# A helical minibinder against a Hydrogenedentes acyltransferase

The target was an acyltransferase, or possibly one domain of it, from unclassified Candidatus Hydrogenedentes: MSYTPIARSKVNPLARYAAKLVVKLLGWGIEGGKCPVPKAVVAAAPHSSNWDLFFTLLSAAASDVPIWFMMKHTHFWWPLRVLWYYLGGVPINRGASASVVSQMVKALNKSERMYIVIPPEGTRKNVEHWKTGFYYIANEAGIPVWPWFINYKTKRTGSGDLIYTTGNIEEDFARIRAFYEENYGPMPSCRPAPRKNEPDVKSDGSEQGKEC

The starting design was a 94-residue minibinder: ETDEQVLVSFFLEAENAFDAVEDGDLKEAREHFRLMKRLLGKFRELSPESVEELRRLAEDMEYYANLGDVEEFKKAFYRYEDYFPRLYEEEYGN

Co-folded model of the target and the binder:
Amino acid sequence: MSYTPIARSKVNPLARYAAKLVVKLLGWGIEGGKCPVPKAVVAAAPHSSNWDLFFTLLSAAASDVPIWFMMKHTHFWWPLRVLWYYLGGVPINRGASASVVSQMVKALNKSERMYIVIPPEGTRKNVEHWKTGFYYIANEAGIPVWPWFINYKTKRTGSGDLIYTTGNIEEDFARIRAFYEENYGPMPSCRPAPRKNEPDVKSDGSEQGKEC
Amino acid sequence: ETDEQVLVSFFLEAENAFDAVEDGDLKEAREHFRLMKRLLGKFRELSPESVEELRRLAEDMEYYANLGDVEEFKKAFYRYEDYFPRLYEEEYGN
């Protein structure tokens, strides 16, 4: 059973208005603009709780940006599947013969427009490195990374310039990291781990607290 | 499906296994290791030497996860995480 994305060019106007009102009432600010291309991987950080997804959806709706996100296919039973498809859920079946990336590329190819959200942060317990899967998905699919920040301290969210991948993660991630460092400052959880093989240096004897 | 898609999917499952081990969910981690092993069988053009190295790295990760040795598991994962970008760039980079 193949997934066919619902075509969406804009956010529902009532949803957009409601989202703008909620954002304003919560005291949040939104920065950034429209994506100049029809398809991108949205790298939204930080990823620390289910509230990150809520604020990502809220910010996207308020910005008139239709987004999609991966979900386990077992969540797509009737009637909830209608809700998840409407919200932009893309079902991924890890037990299927097709690989996860193949399923995602098929979904991207079936849509004229798709902004798929893949948070770069890894574990909720240990935040000393980022997952890099979002980068490789973007590079394999031939679409750029569209970085988004969500800063709970300043109550600001927004997007940056598109980053076109080259397949060289060290070089490309320097640009991605620069965006997040500029917009988060000292966020301790936002580090890719593309370092050379130096495990002893990274695991020195001092027990620094892991903050987020 | 292409070898590039299989390779990226293999890496995604390794990242998910890392999260599962950090959460203490060994049942979930073993599912990801199983999926990684299945993906190893799908490569068609990647050199046998590269596939064997991926297999060895995955087996090290699984071994330490099954022992419950989270610190050695992390070291095994970081070795894979260092290897993967080089392999990817050699095969699919410019």

The site combined two helical stretches of the target, around V101 and from G133 to E140, with neighboring loops bearing R94, S99, H129 and K131. The binder laid helix 1 across this surface, with helices 2 and 4 contacting the flanks.

Nothing here was measured: the structures were predictions, and each outcome came from a computed assessment of the interface. Each step mutated the reference, meaning the best design so far, and was compared with it. All mutations were in the binder.

## Helix 4 and the middle of helix 1

The first step, Y78H, scored about level with the reference and was not kept. Y78, on helix 4, had only grazed the target's H129, and the smaller histidine found no consistent partner. There was apparently little at this position to lose.

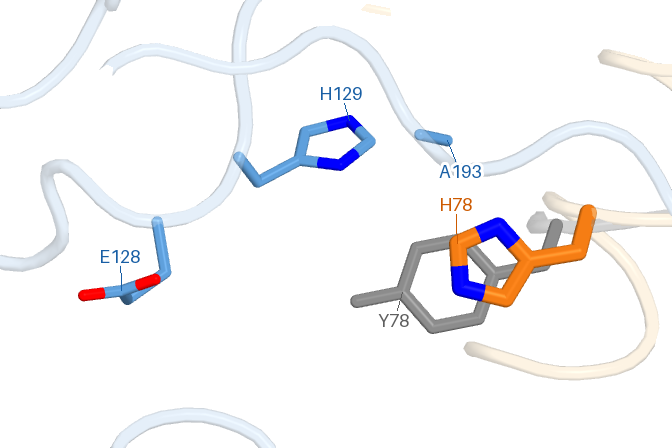
Y78H near the target's E128, H129 and A193, with the old side chain in gray, the new one in orange and target residues in blue. Throughout, dashed lines are the polar contacts of just the one model drawn; only those that persist from model to model count as bonds in the text.

V8W scored far below the reference. The valine, on helix 1, had sat against the target's V101, Y136 and I137, a hydrophobic patch well matched to a small nonpolar side chain. With tryptophan, the binder could not be placed reliably. The indole was probably too large to fit between the helix and the target.

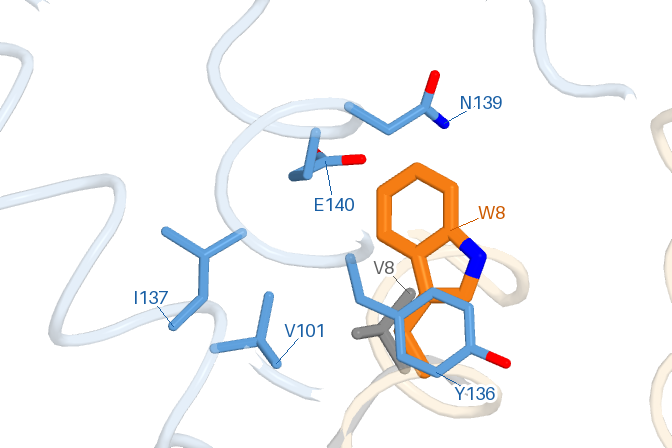
V8W with the target's V101, Y136, I137, N139 and E140.

The double mutation E15L/E89Y also came in far below the reference. E15, on helix 1, had lain along the target's K131 and hydrogen bonded to the backbone of T132 and G133. E89, on helix 4, had hydrogen bonded to the target's N168. Leucine cannot make side-chain hydrogen bonds, and tyrosine is much bulkier than glutamate, but the variant gave no trustworthy pose and the two effects could not be separated.

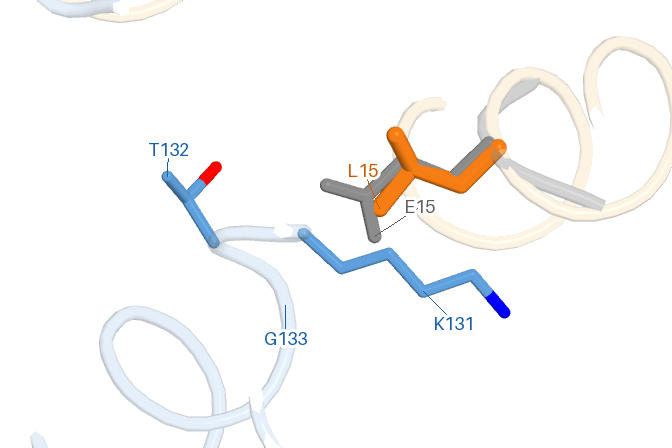
E15L beside the target's K131, T132 and G133, with the variant laid onto the earlier design's pose.

F84I scored below the reference. The phenylalanine on helix 4 had rested against the target's Y136, whereas isoleucine made no lasting contact. The shorter, branched side chain presumably lacked the reach and flat face of the ring. The binder's D82 also came near the target's E211, a pairing of like charges.

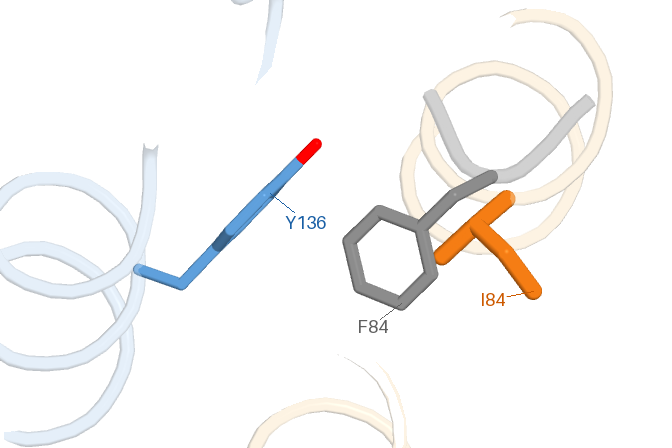
F84I and the target's Y136.

L12V scored above the reference and replaced it. In the middle of helix 1, leucine had touched the target's G133 and I137, and valine kept only I137. Farther away, the binder's D82 gained a salt bridge to the target's R195. A shorter hydrophobic side chain may have let the helix sit more comfortably, although the local contacts alone did not explain the gain.

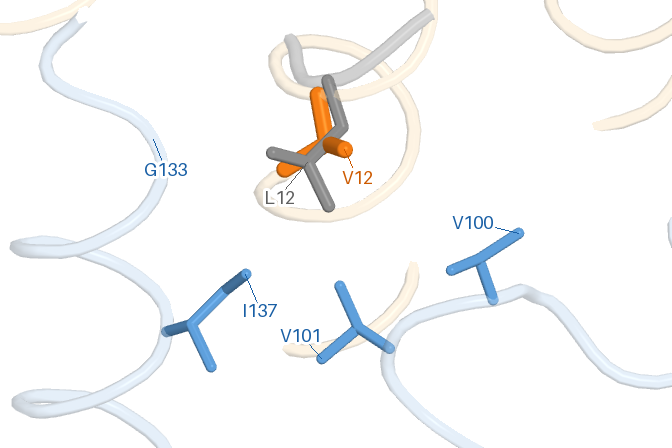
L12V among the target's V100, V101, G133 and I137.

## Along helix 1 and its flanks

E13Q, made on the new V12 background, scored below the reference. The glutamate on helix 1 had only brushed the target's R94 and V100, and glutamine brushed V100 alone. Since the two side chains are nearly the same shape, the loss may have reflected a loose attraction between the carboxylate and the arginine.

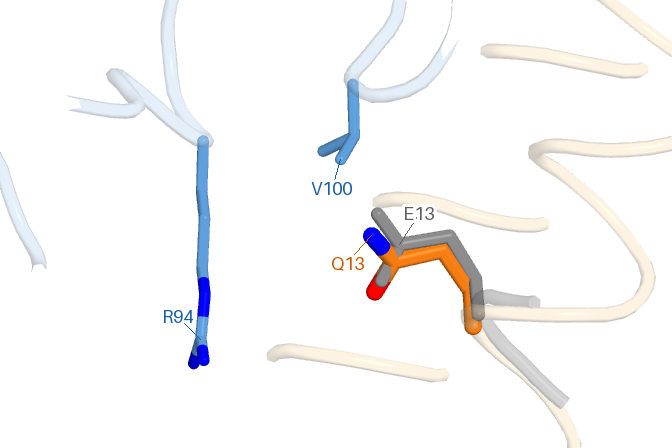
E13Q near the target's R94 and V100.

With E15D/L39I, the design fell far below the reference. Aspartate still touched the target's K131 but lost the hydrogen bonds to the T132 and G133 backbone. On helix 2, isoleucine lost the contact that L39 had made with the target's S99. The binder's V8, S9 and F11 also gave up contacts with I137, V101 and G133, respectively. Aspartate retained the charge but, being a methylene shorter, probably could not reach the backbone. L39I may have contributed to the drop as well.

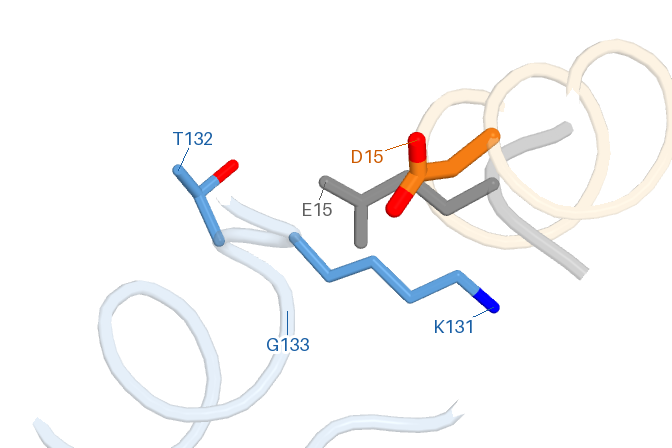
E15D with the target's K131, T132 and G133.

V8K/F77S scored far below the reference, too. V8 had been nestled among the target's V101, Y136, I137 and E140, while F77 on helix 4 had only skimmed H129. No dependable pose emerged. Lysine seemed the likelier cause, since it put a long, charged side chain into a largely nonpolar patch, but the loss of the F77 ring could also have mattered.

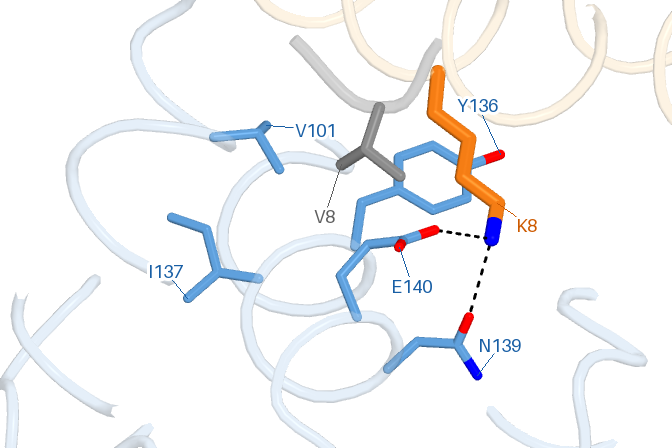
V8K with the target's V101, Y136, I137, N139 and E140.

Y78F scored about the same as the reference, which stayed in place. Phenylalanine grazed the target's H129 just as tyrosine had, so the hydroxyl appeared dispensable. The salt bridge from the binder's D82 to the target's R195 disappeared without evident cost, making it a doubtful explanation for the benefit of L12V.

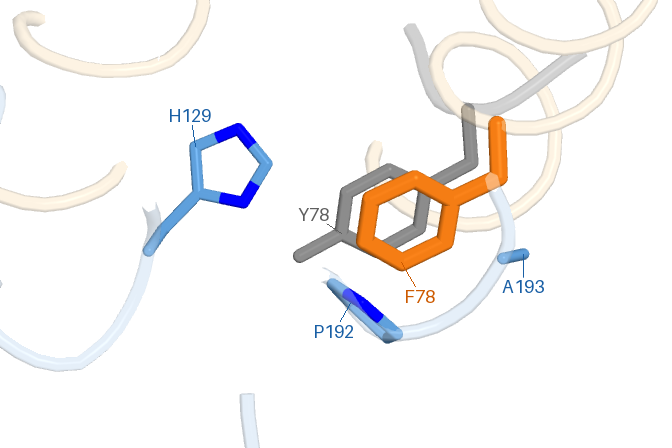
Y78F near the target's H129, P192 and A193.

E13P landed far below the reference. The glutamate's contacts with the target's R94 and V100 had been marginal, yet the proline variant had no convincing placement at all. Besides removing the charge, as glutamine had, proline lacks the amide hydrogen needed within a helix. It probably distorted helix 1 in the middle of its contact face.

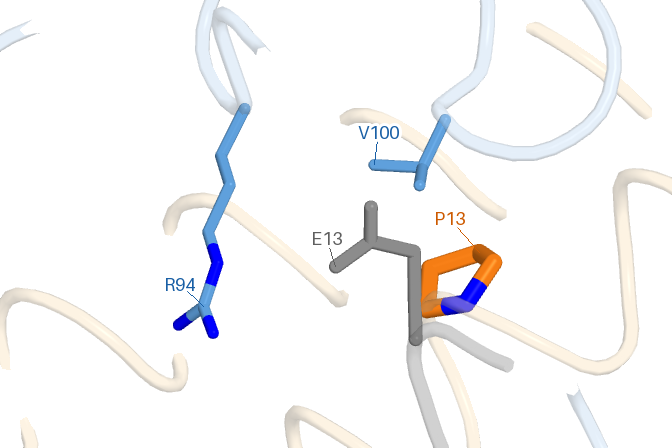
E13P near the target's R94 and V100.

D19Q scored below the reference. The aspartate, farther along helix 1, had formed a salt bridge with the target's K131, and glutamine merely leaned against that lysine. The binder's V8, S9 and F11 again lost contacts with I137, V101 and G133, while F77 gained one with H129. The charge pair may therefore have helped to seat the whole helix.

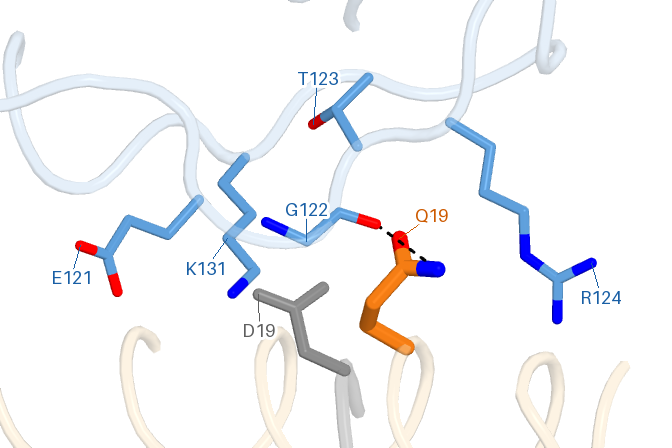
D19Q with the target's T123, R124 and K131.

## Around the target's Y136 and E140

F11I left the design roughly level with the reference and was not carried forward. F11, on helix 1, had lain against the target's G133 and Y136, whereas isoleucine only grazed T132 and Y136. The binder's S9 lost its hydrogen bond to the V101 backbone, but E15 picked up a contact with T132 and E81 one with H129. These may have compensated, and a ring did not seem essential here.

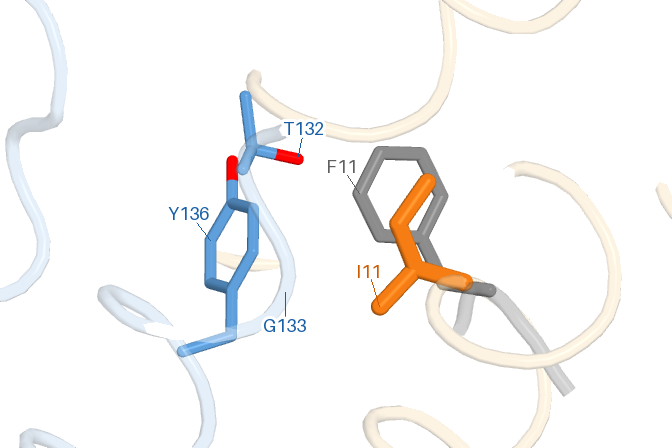
F11I beside the target's T132, G133 and Y136.

F84Y scored below the reference. Tyrosine kept the helix 4 contact with the target's Y136, but on helix 1, V8 and V12 came away from I137 and F11 from G133. The added hydroxyl may have nudged the binder off that surface. Together with F84I, this suggested that the position needed a ring's reach without a polar tip.

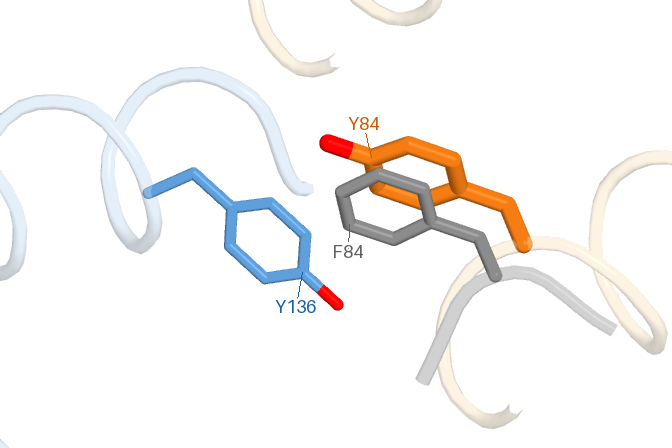
F84Y and the target's Y136.

E4R scored above the reference and was carried forward with L12V. Near the start of helix 1, E4 had pressed against the target's E140, putting like charges side by side. Arginine kept the contact and turned it into a salt bridge, the most plausible source of the gain. The binder's Y88 also acquired a hydrogen bond to E140. The design improved despite losing the contacts of Q5 with E140, V8 with I137 and D82 with R195.

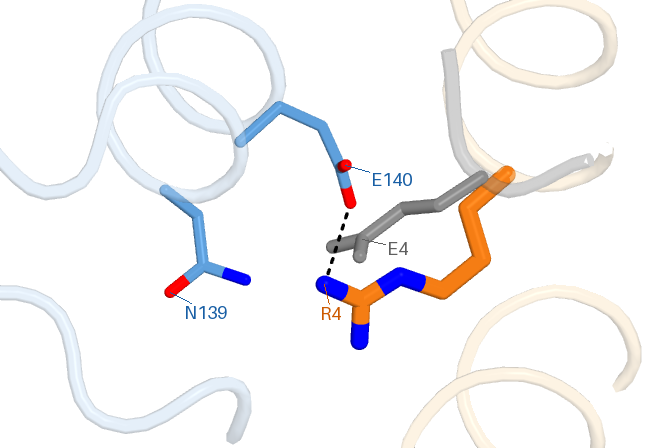
E4R beside the target's N139 and E140.

## The binder's N terminus and helix 1

E1F/Q5H scored above the reference, and both mutations joined E4R and L12V. At the N terminus, phenylalanine gave up the glutamate's hydrogen bonds to the target's S99 but still touched S102. On helix 1, Q5 had contacted only V101, whereas histidine lay against V101, S102 and V105 and hydrogen bonded to S102. An imidazole offers both a flat face and polar nitrogens, a reasonable match for a serine flanked by valines.

The pose shifted as well. The binder's V12 reached G133, and E13 met S99 and hydrogen bonded to the V100 backbone, while H32 and L35 left R94 and Y88 lost its hydrogen bond to E140. Neither mutation was tested alone, so the credit belonged to the pair.

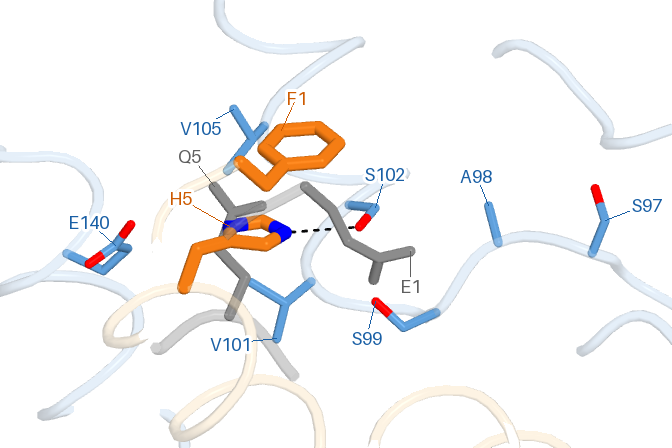
E1F/Q5H with the target's S99, V101, S102 and V105.

V8L scored far below this reference. Valine had by then been contacting the target's Y136 and I137, and leucine added V101 and E140. However, the pose moved, separating the binder's H5 from S102, S9 from V101 and V12 from G133. The longer side chain probably propped the helix away from the target, making contacts at its neighbors' expense. A tight size limit would also fit the results with tryptophan and lysine.

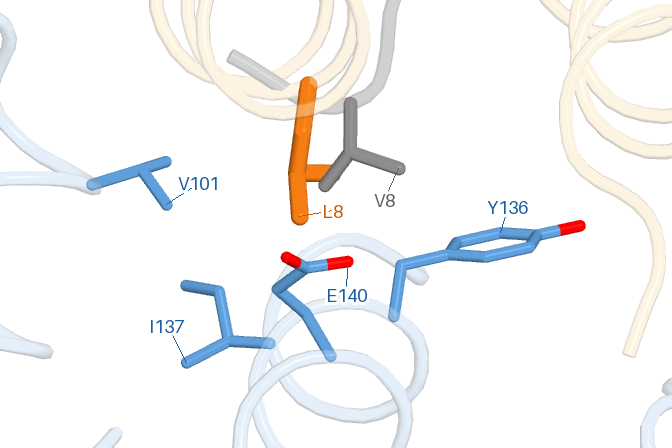
V8L among the target's V101, Y136, I137 and E140.

E15Q likewise fell far below the reference. Glutamine preserved both the contact with the target's K131 and the hydrogen bonds to the T132 and G133 backbone, although the binder's V12 left G133 and D19 left T123. The contacts did little to explain so large a drop. Charge was the likely difference, since a carboxylate is a stronger hydrogen-bond acceptor than an amide and complements the nearby lysine. Taken with the leucine and aspartate variants, this suggested a need for both glutamate's charge and its length.

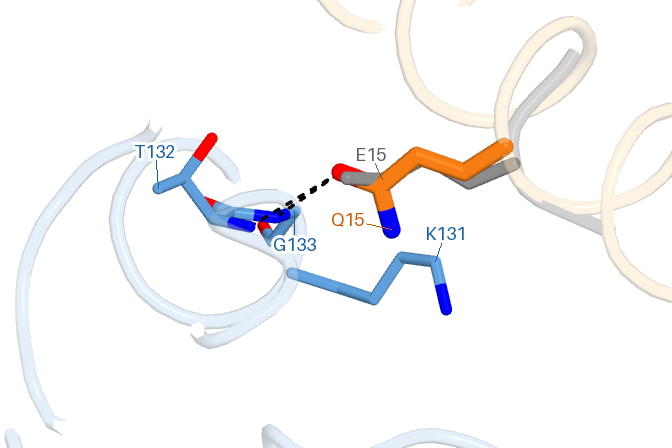
E15Q with the target's K131, T132 and G133.

## The resulting interface

The best design carried E1F/E4R/Q5H/L12V and scored far above the start, with a confidently predicted interface: FTDRHVLVSFFVEAENAFDAVEDGDLKEAREHFRLMKRLLGKFRELSPESVEELRRLAEDMEYYANLGDVEEFKKAFYRYEDYFPRLYEEEYGN

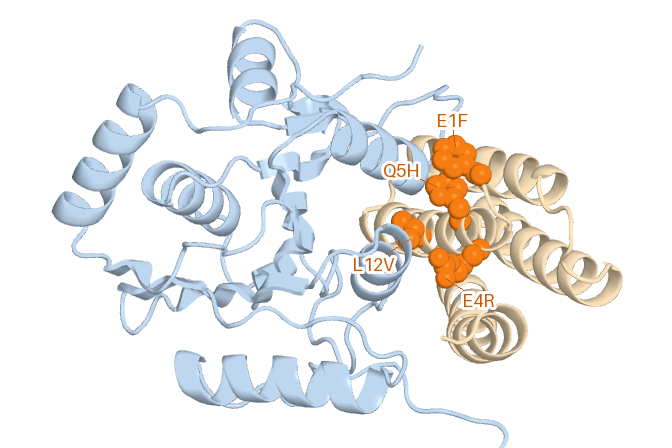
The whole final complex, with the target in pale blue, the binder in pale orange and the side chains that differ from the start as orange spheres.

The predictions favored a helix lying close against the target's V101, G133, Y136 and I137, with compact valines at binder positions 8 and 12. Beside them, the target's K131 and the T132–G133 backbone called for glutamate at 15, supported by aspartate at 19. Glutamate was also preferred at 13, and phenylalanine at 84 against Y136.

At the N terminus, the predictions favored the F1/H5 pair against the surface around the target's S102. Arginine was better than glutamate at 4, although its salt bridge to E140 was absent from the final model, so removing the repulsion may have been what counted. Position 78 tolerated other rings, and position 11 accepted isoleucine.

The changes to avoid, on these predictions, were anything larger than valine at 8, neutralizing the acids at 13, 15 or 19, probably shortening E15, putting proline within helix 1, and removing or hydroxylating the ring at 84.